Exploring a minibinder interface on acyl-homoserine-lactone synthase

The target is an acyl-homoserine-lactone synthase from Enterobacteriaceae, a type of enzyme that makes quorum-sensing signals.

Target sequence: MCSAIEFFISNHNDLHPGLARELYALRKKTFHERLEWKVECEDNQERDQFDNANTTYLMGMSEGQLFCGARFIDAKHPTMTDEIFYQYFNNISLPKNIPCCEITRLFLDKARRRRGKFTHSPRQ

Starting binder, 63 residues: MTDEELQKALLEAAAERFPPRRDFVQIAYFPDPETGRLKVLRVRVRREGDRLVIEIEEEAEIQ

Here is the predicted structure of the unmutated complex.
């Protein structure tokens, strides 16, 4: 039924434009509209300086519809932790001597998962 | 699916796709679904055979 999630991963530069637009629109719906975060939005898309060539996206699909996702950055690159969040959390820092990644912009749109609507991708 | 179950599924999916050849750390920022306030998790991930072991080392809430 709705038991399986298909996860897809893509780096920023390889992400299909149609899927990218949907991902950034769901981020706007979640973080700007629902959570009322102070985020930058343009053209119905929420994006910031951490959406760049070093960024990787995990996207969760159910019945061909994008409904959840997250953003990943290897800690060797500029991160929100080092540039923004350090001001708000004194005990958190990125470890320097083991592999580390930062995960931000985690969202779940439960309404999209339950609706079973048309997707941009037809079935094969 | 609860938000906690989704959180776990996303952490597991990330570990499966980012090659965990050895111990690595995820610093994950999760919005509280009801309040919108950020939580931060420091998570150590390692692989034991075919099994993924996820250990939360630290959890805090950011305003």

The site centers on the target's stretch from C100 to I103, which pairs with the binder's first strand. On one side, the binder's helix lies against target F7, L58 and F72. On the other, its second and third strands meet target W37, F85, F89 and I92. Every structure and binding outcome here is computed, and none is measured.

Each mutant is built on the best design so far and compared with it. Replaced residues always belong to the binder, and the residues they touch belong to the target.

We begin with A14I and L38E. In the helix, A14 rests on F72, while L38 in the second strand lies against W37 and F85. The modelled interaction gets much weaker, and the starting design stays. I14 adds contacts with L58 and I103, and E38 keeps its aromatic neighbors. Burying a charge between those rings is a likely cost, although crowding by I14 could contribute.

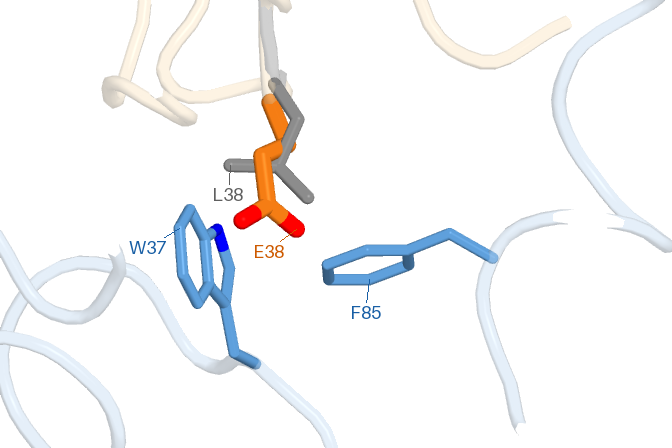
L38E beside target W37 and F85, with the old side chain gray, the new one orange and target residues blue. Here and below, any dashes link polar atoms that lie close in one sampled model; the text counts only contacts that most of the models share.

The next mutant combines V40A and A60E. V40 in the second strand touches F89 and I92, and A60 in the third touches F89. It comes out ahead in the prediction, so both replacements are carried forward. A40 keeps both partners, while E60 hydrogen bonds to the backbone of N90 and N91. The binder's Q63 also forms a backbone bond with Y88. A carboxylate suits exposed backbone amides, so firmer attachment to this loop may explain the gain, though neither replacement is tested alone.

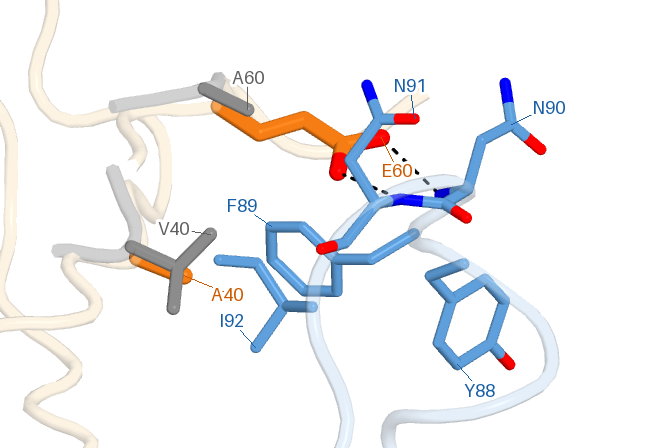
A60E and V40A with target Y88, F89, N90, N91 and I92.

Y29M is paired with A40S. Y29, in the first strand, hydrogen bonds to T81 and lies among F85, F89, E102 and T104; A40 touches F89 and I92. The pair is predicted to destabilize the complex severely and is dropped. M29 reaches I92 but loses T81 and E102, and S40 loses I92. Methionine may fill the tyrosine's space poorly, with serine's share uncertain.

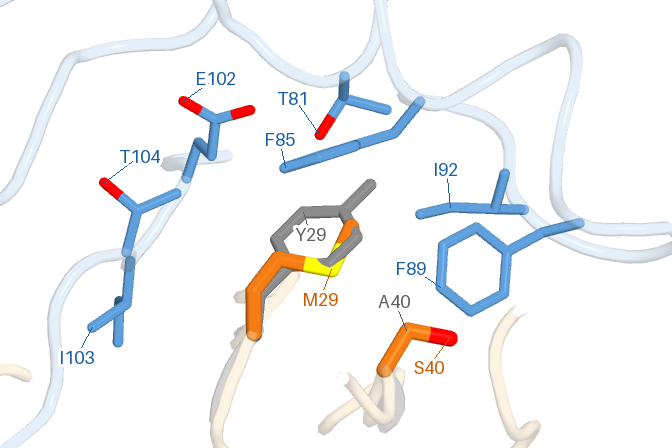
Y29M and A40S among target T81, F85, F89, I92, E102 and T104.

F18I alters the loop after the helix, where F18 touches D74 and C101, and Q26M alters a first-strand residue lying on C101 and I103. The prediction is essentially unchanged, and neither is kept. I18 shifts to F72, while M26 has the same partners as glutamine. Both positions seem to have some latitude.

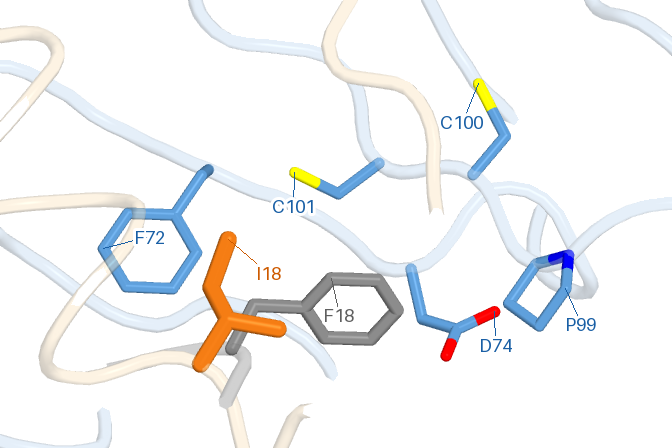
F18I near target F72, D74, P99, C100 and C101.

Y29W enlarges the ring that bonds to T81, and R42M replaces a second-strand arginine bonded to the backbone of N91. This mutant falls far behind in the prediction and is set aside. W29 still bonds to T81 and adds I92, but M42 has no lasting contact, and the binder's Q63 leaves Y88. Either the missing arginine or the bulkier ring could loosen this flank.

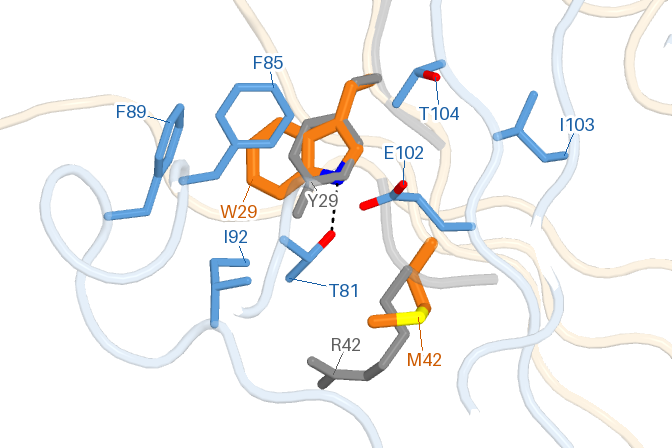
Y29W and R42M with target T81, F85, F89, I92, E102 and T104.

Y29W is also tried with L6I, at a helix residue that touches F67 and L108. The modelled interaction again gets much weaker, so the best design so far stands. I6 adds I5 and C68, but the binder's A40 loses F89 and its Q63 loses the bond to Y88. Two large setbacks sharing W29 suggest that the larger ring disturbs its neighbors, even with the T81 bond intact.

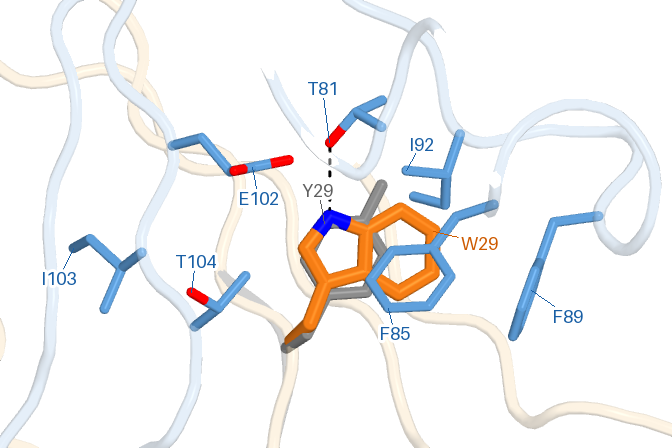
Y29W among target T81, F85, F89, I92, E102, I103 and T104.

Another mutant joins F18I, at the contact with D74 and C101, to V25F. V25 in the first strand sits against P95, I98 and C100, with backbone bonds to P99 and C101. It comes out behind in the prediction and is not kept. I18 again moves to F72, and F25 retains all of valine's contacts, so these offer little explanation. Since F18I was tolerated earlier, the bulk of F25 is the likelier cause.

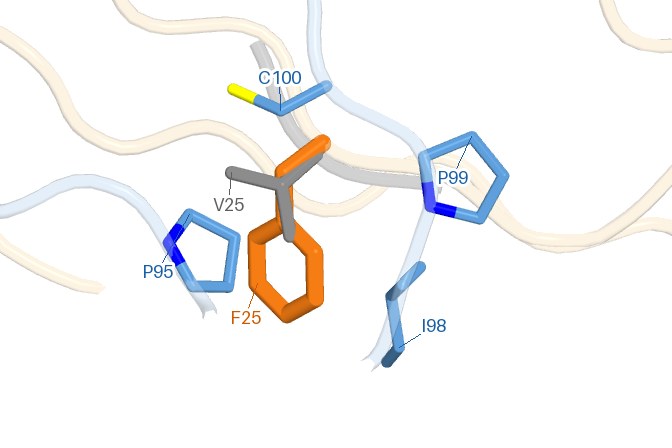
V25F beside target P95, I98, P99 and C100.

Near the binder's N terminus come T2Y and Q7N. T2 has no regular partner, and Q7 only grazes L106. Together they are predicted to stabilize the complex, and both join the best design so far. Y2 lies on L106, while N7 makes no lasting contact. The binder's D3 switches its salt bridge from K110 to R113, which also pairs with the binder's E5. Covering a leucine with a ring and resettling these charges may both help.

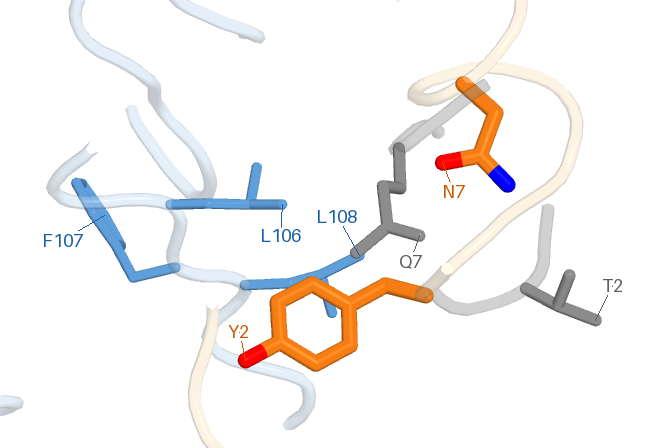
T2Y and Q7N near target L106, F107 and L108, with the old binder laid onto the new pose.

Y29L and A40V change two residues that share F89 and I92, with Y29 also bonded to T81. The prediction puts this mutant far behind, and it is discarded. L29 keeps its backbone bond to I103 but packs only against F85, V40 loses I92, and the binder's Q63 leaves Y88. The two side chains seem to fit this patch poorly in combination.

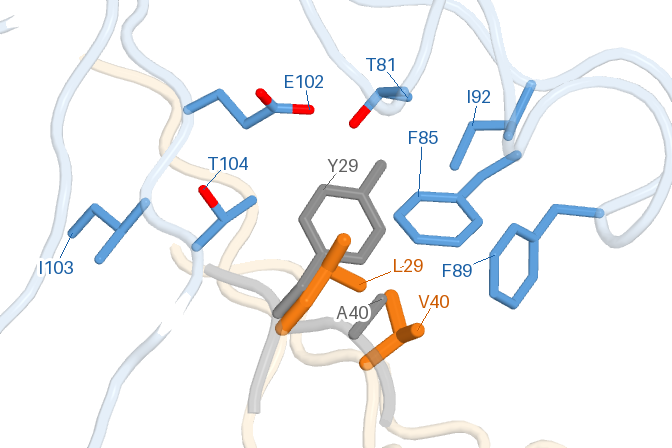
Y29L and A40V with target T81, F85, F89, I92, E102 and T104.

Q26K and F30Y both fall in the first strand, where Q26 touches C101 and I103 and F30 touches L106. The modelled interaction holds level, and neither is adopted. Both new residues keep the old partners, suggesting room for a positive charge and an extra hydroxyl.

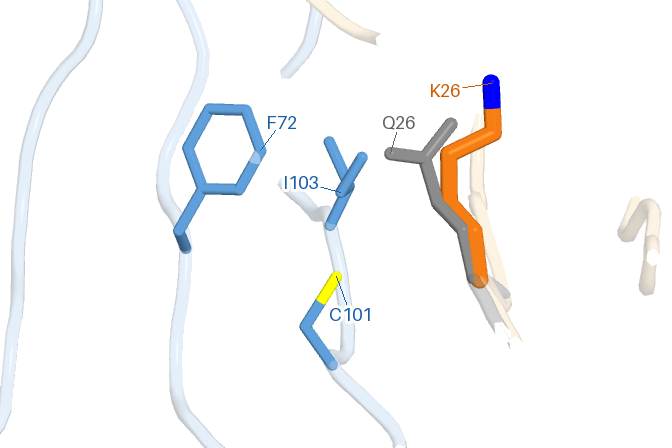
Q26K near target F72, C101 and I103.

In the same strand, F24L replaces a ring resting on P99, and A28F replaces a methyl group against I103. The modelled interaction gets weaker, so the pair is dropped. Each keeps its partner, but the binder's L10 and Q26 both lose I103. The large F28 may push them away, though L24 may also cover the proline less well.

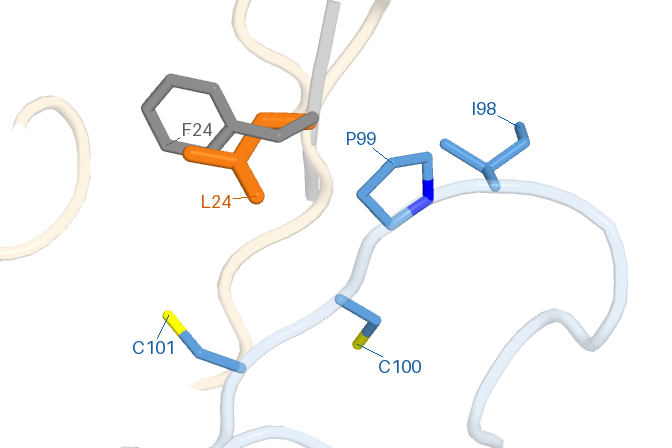
F24L beside target I98, P99, C100 and C101.

Next are A14V and L38M. A14 now only brushes F72 and C101, and L38 touches W37, F85 and F89. This mutant comes out ahead in the prediction and becomes the best design so far. V14 packs against both F72 and C101, M38 keeps the aromatic partners, and the binder's R17 gains a hydrogen bond to N11. Valine may fill a small gap, while flexible, uncharged methionine may suit the rings. Their separate contributions are unknown.

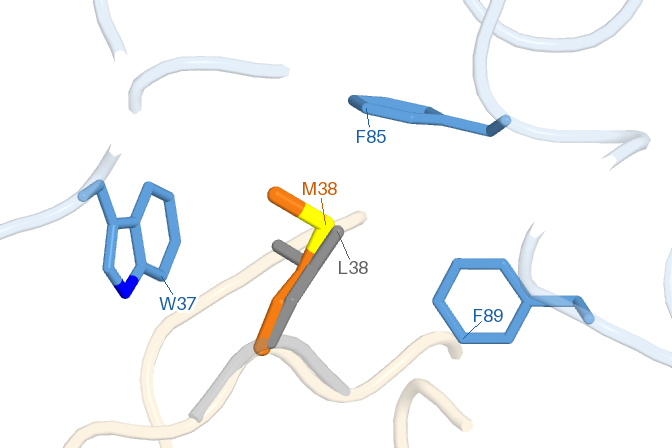
L38M against target W37, F85 and F89.

L6Y replaces a helix residue nestled among F7, C68, L106 and L108, and P20M replaces a loop residue with no regular contact. They are predicted to destabilize the complex and are not retained. Y6 reaches L58 and bonds to the backbone of G69, but gives up L106 and L108; M20 finds no partner. The new bond may not repay the lost packing, and removing proline could loosen the loop.

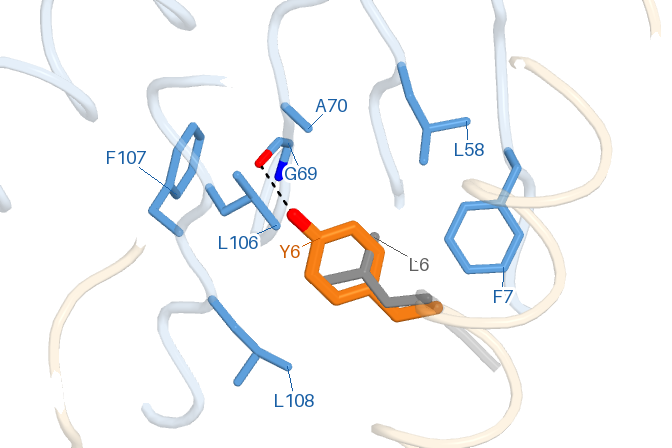
L6Y with target F7, L58, G69, A70, L106 and L108.

Y29N comes with E58V. Y29 bonds to T81 and contacts F85, F89, I92 and E102, whereas E58 in the third strand only skims N91 and I92. The mutant lands far behind in the prediction and is dropped. No reliable bound arrangement emerges, so new contacts cannot be assigned. A short polar residue plausibly leaves the hydrophobic space at position 29 unfilled.

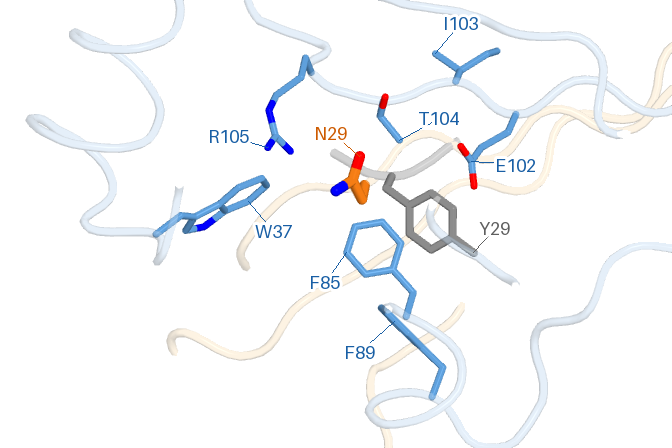
Y29N near target W37, F85, F89, E102 and T104, with the variant laid onto the earlier design's pose.

F18I is now combined with V25P. F18 spans D74, P99, C100 and C101, and V25 has backbone bonds to P99 and C101. The modelled interaction gets much weaker, and neither is kept. I18 only grazes P99. P25 retains valine's packing but loses the backbone bonds. Proline has no amide hydrogen to donate, so broken strand pairing is the likely main cost.

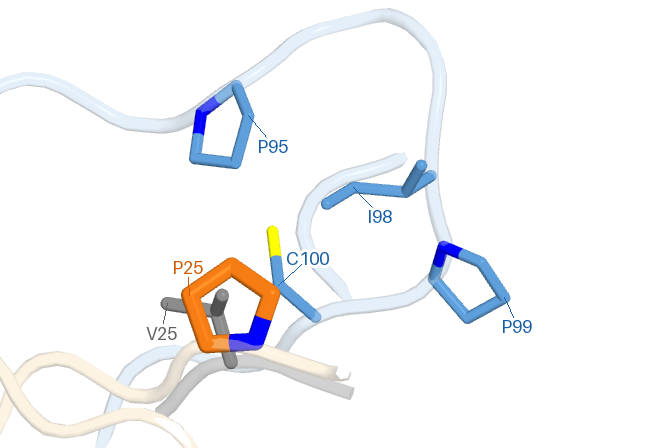
V25P beside target P95, I98, P99 and C100.

I27L and Y29L change neighboring first-strand side chains. I27 touches I92, L94 and C100, while Y29 links T81 with F85, F89, I92 and E102. The prediction shows no real change, and the best design so far remains. Both leucines keep their backbone bonds. L27 loses C100, and L29 packs on F85, F89 and T104 without bonding to T81. That bond is therefore dispensable here, and leucine's fit seems to depend on its surroundings, given the earlier result with A40V.

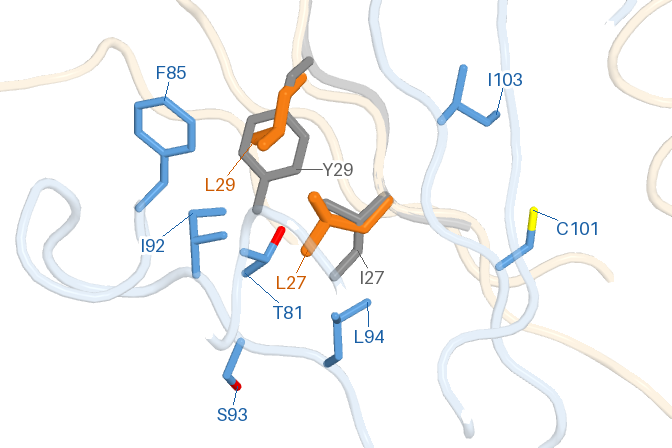
Y29L and I27L with target T81, F85, I92, S93, L94, C101 and I103.

A9L enlarges a helix residue facing F7 and L58, and Q26E puts a charge where glutamine touches I103. The pair is predicted to destabilize the complex greatly and is discarded. L9 touches only F7, the binder's E5 and L6 lose F7, and its L10 loses L58. E26 still meets I103. Leucine may wedge the helix away, although a negative charge at position 26 could also hurt.

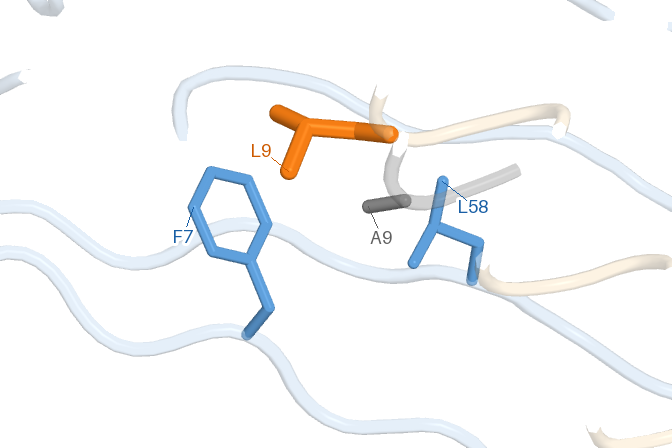
A9L against target F7 and L58.

F18L and A40S replace the ring spanning D74 and P99 to C101, and the alanine on F89 and I92. The modelled interaction is about as strong as before, and neither is adopted. L18 keeps only P99, which the binder's P19 now also touches, while S40 keeps both partners. Serine's acceptance here points to Y29M as the likelier problem in their earlier pairing.

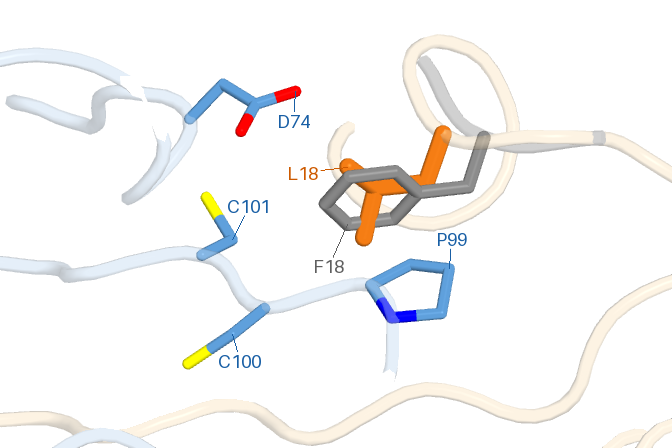
F18L near target D74, P99, C100 and C101.

The best design overall carries T2Y, Q7N, A14V, L38M, V40A and A60E. It comes out far ahead of the start in the prediction, with a confidently modelled interface.

Final binder: MYDEELNKALLEAVAERFPPRRDFVQIAYFPDPETGRMKALRVRVRREGDRLVIEIEEEEEIQ

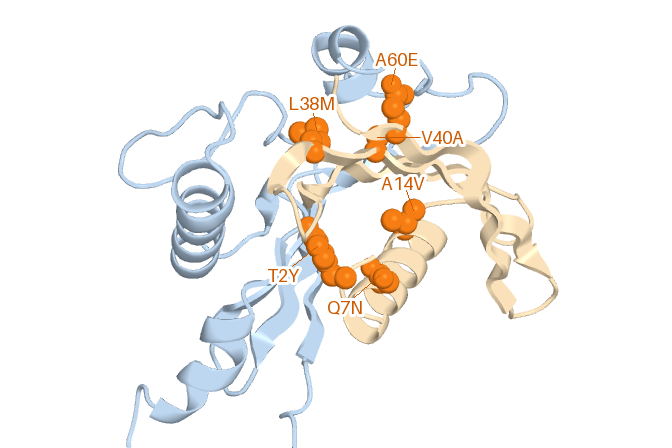
The final complex, with the target pale blue, the binder pale orange and side chains that differ from the start as orange spheres.

For this target, the predictions favor a binder strand whose positions 25, 27 and 29 pair with the backbone of target P99, C101 and I103. They prefer compact valine at 25, an aliphatic residue at 27 and alanine at 28. Tyrosine is the most dependable choice at 29, with leucine tolerated alongside L27. Against the target's aromatic flank, they favor an uncharged hydrophobic residue at binder position 38, a small one at 40, and glutamate at 60 to bond with the loop backbone, with R42 retained nearby.

Along the helix, the favored design has leucine at 6, alanine at 9 and valine at 14. Just before it, Y2 covers target L106, and acidic residues at 3 and 5 meet target R113. Binder positions 18, 26 and 30 allow some variation. The predictions caution against proline at 25, glutamate at 26 or 38, tryptophan, methionine or asparagine at 29, and extra bulk at 6, 9, 25 or 28, though each of these is inferred from paired replacements.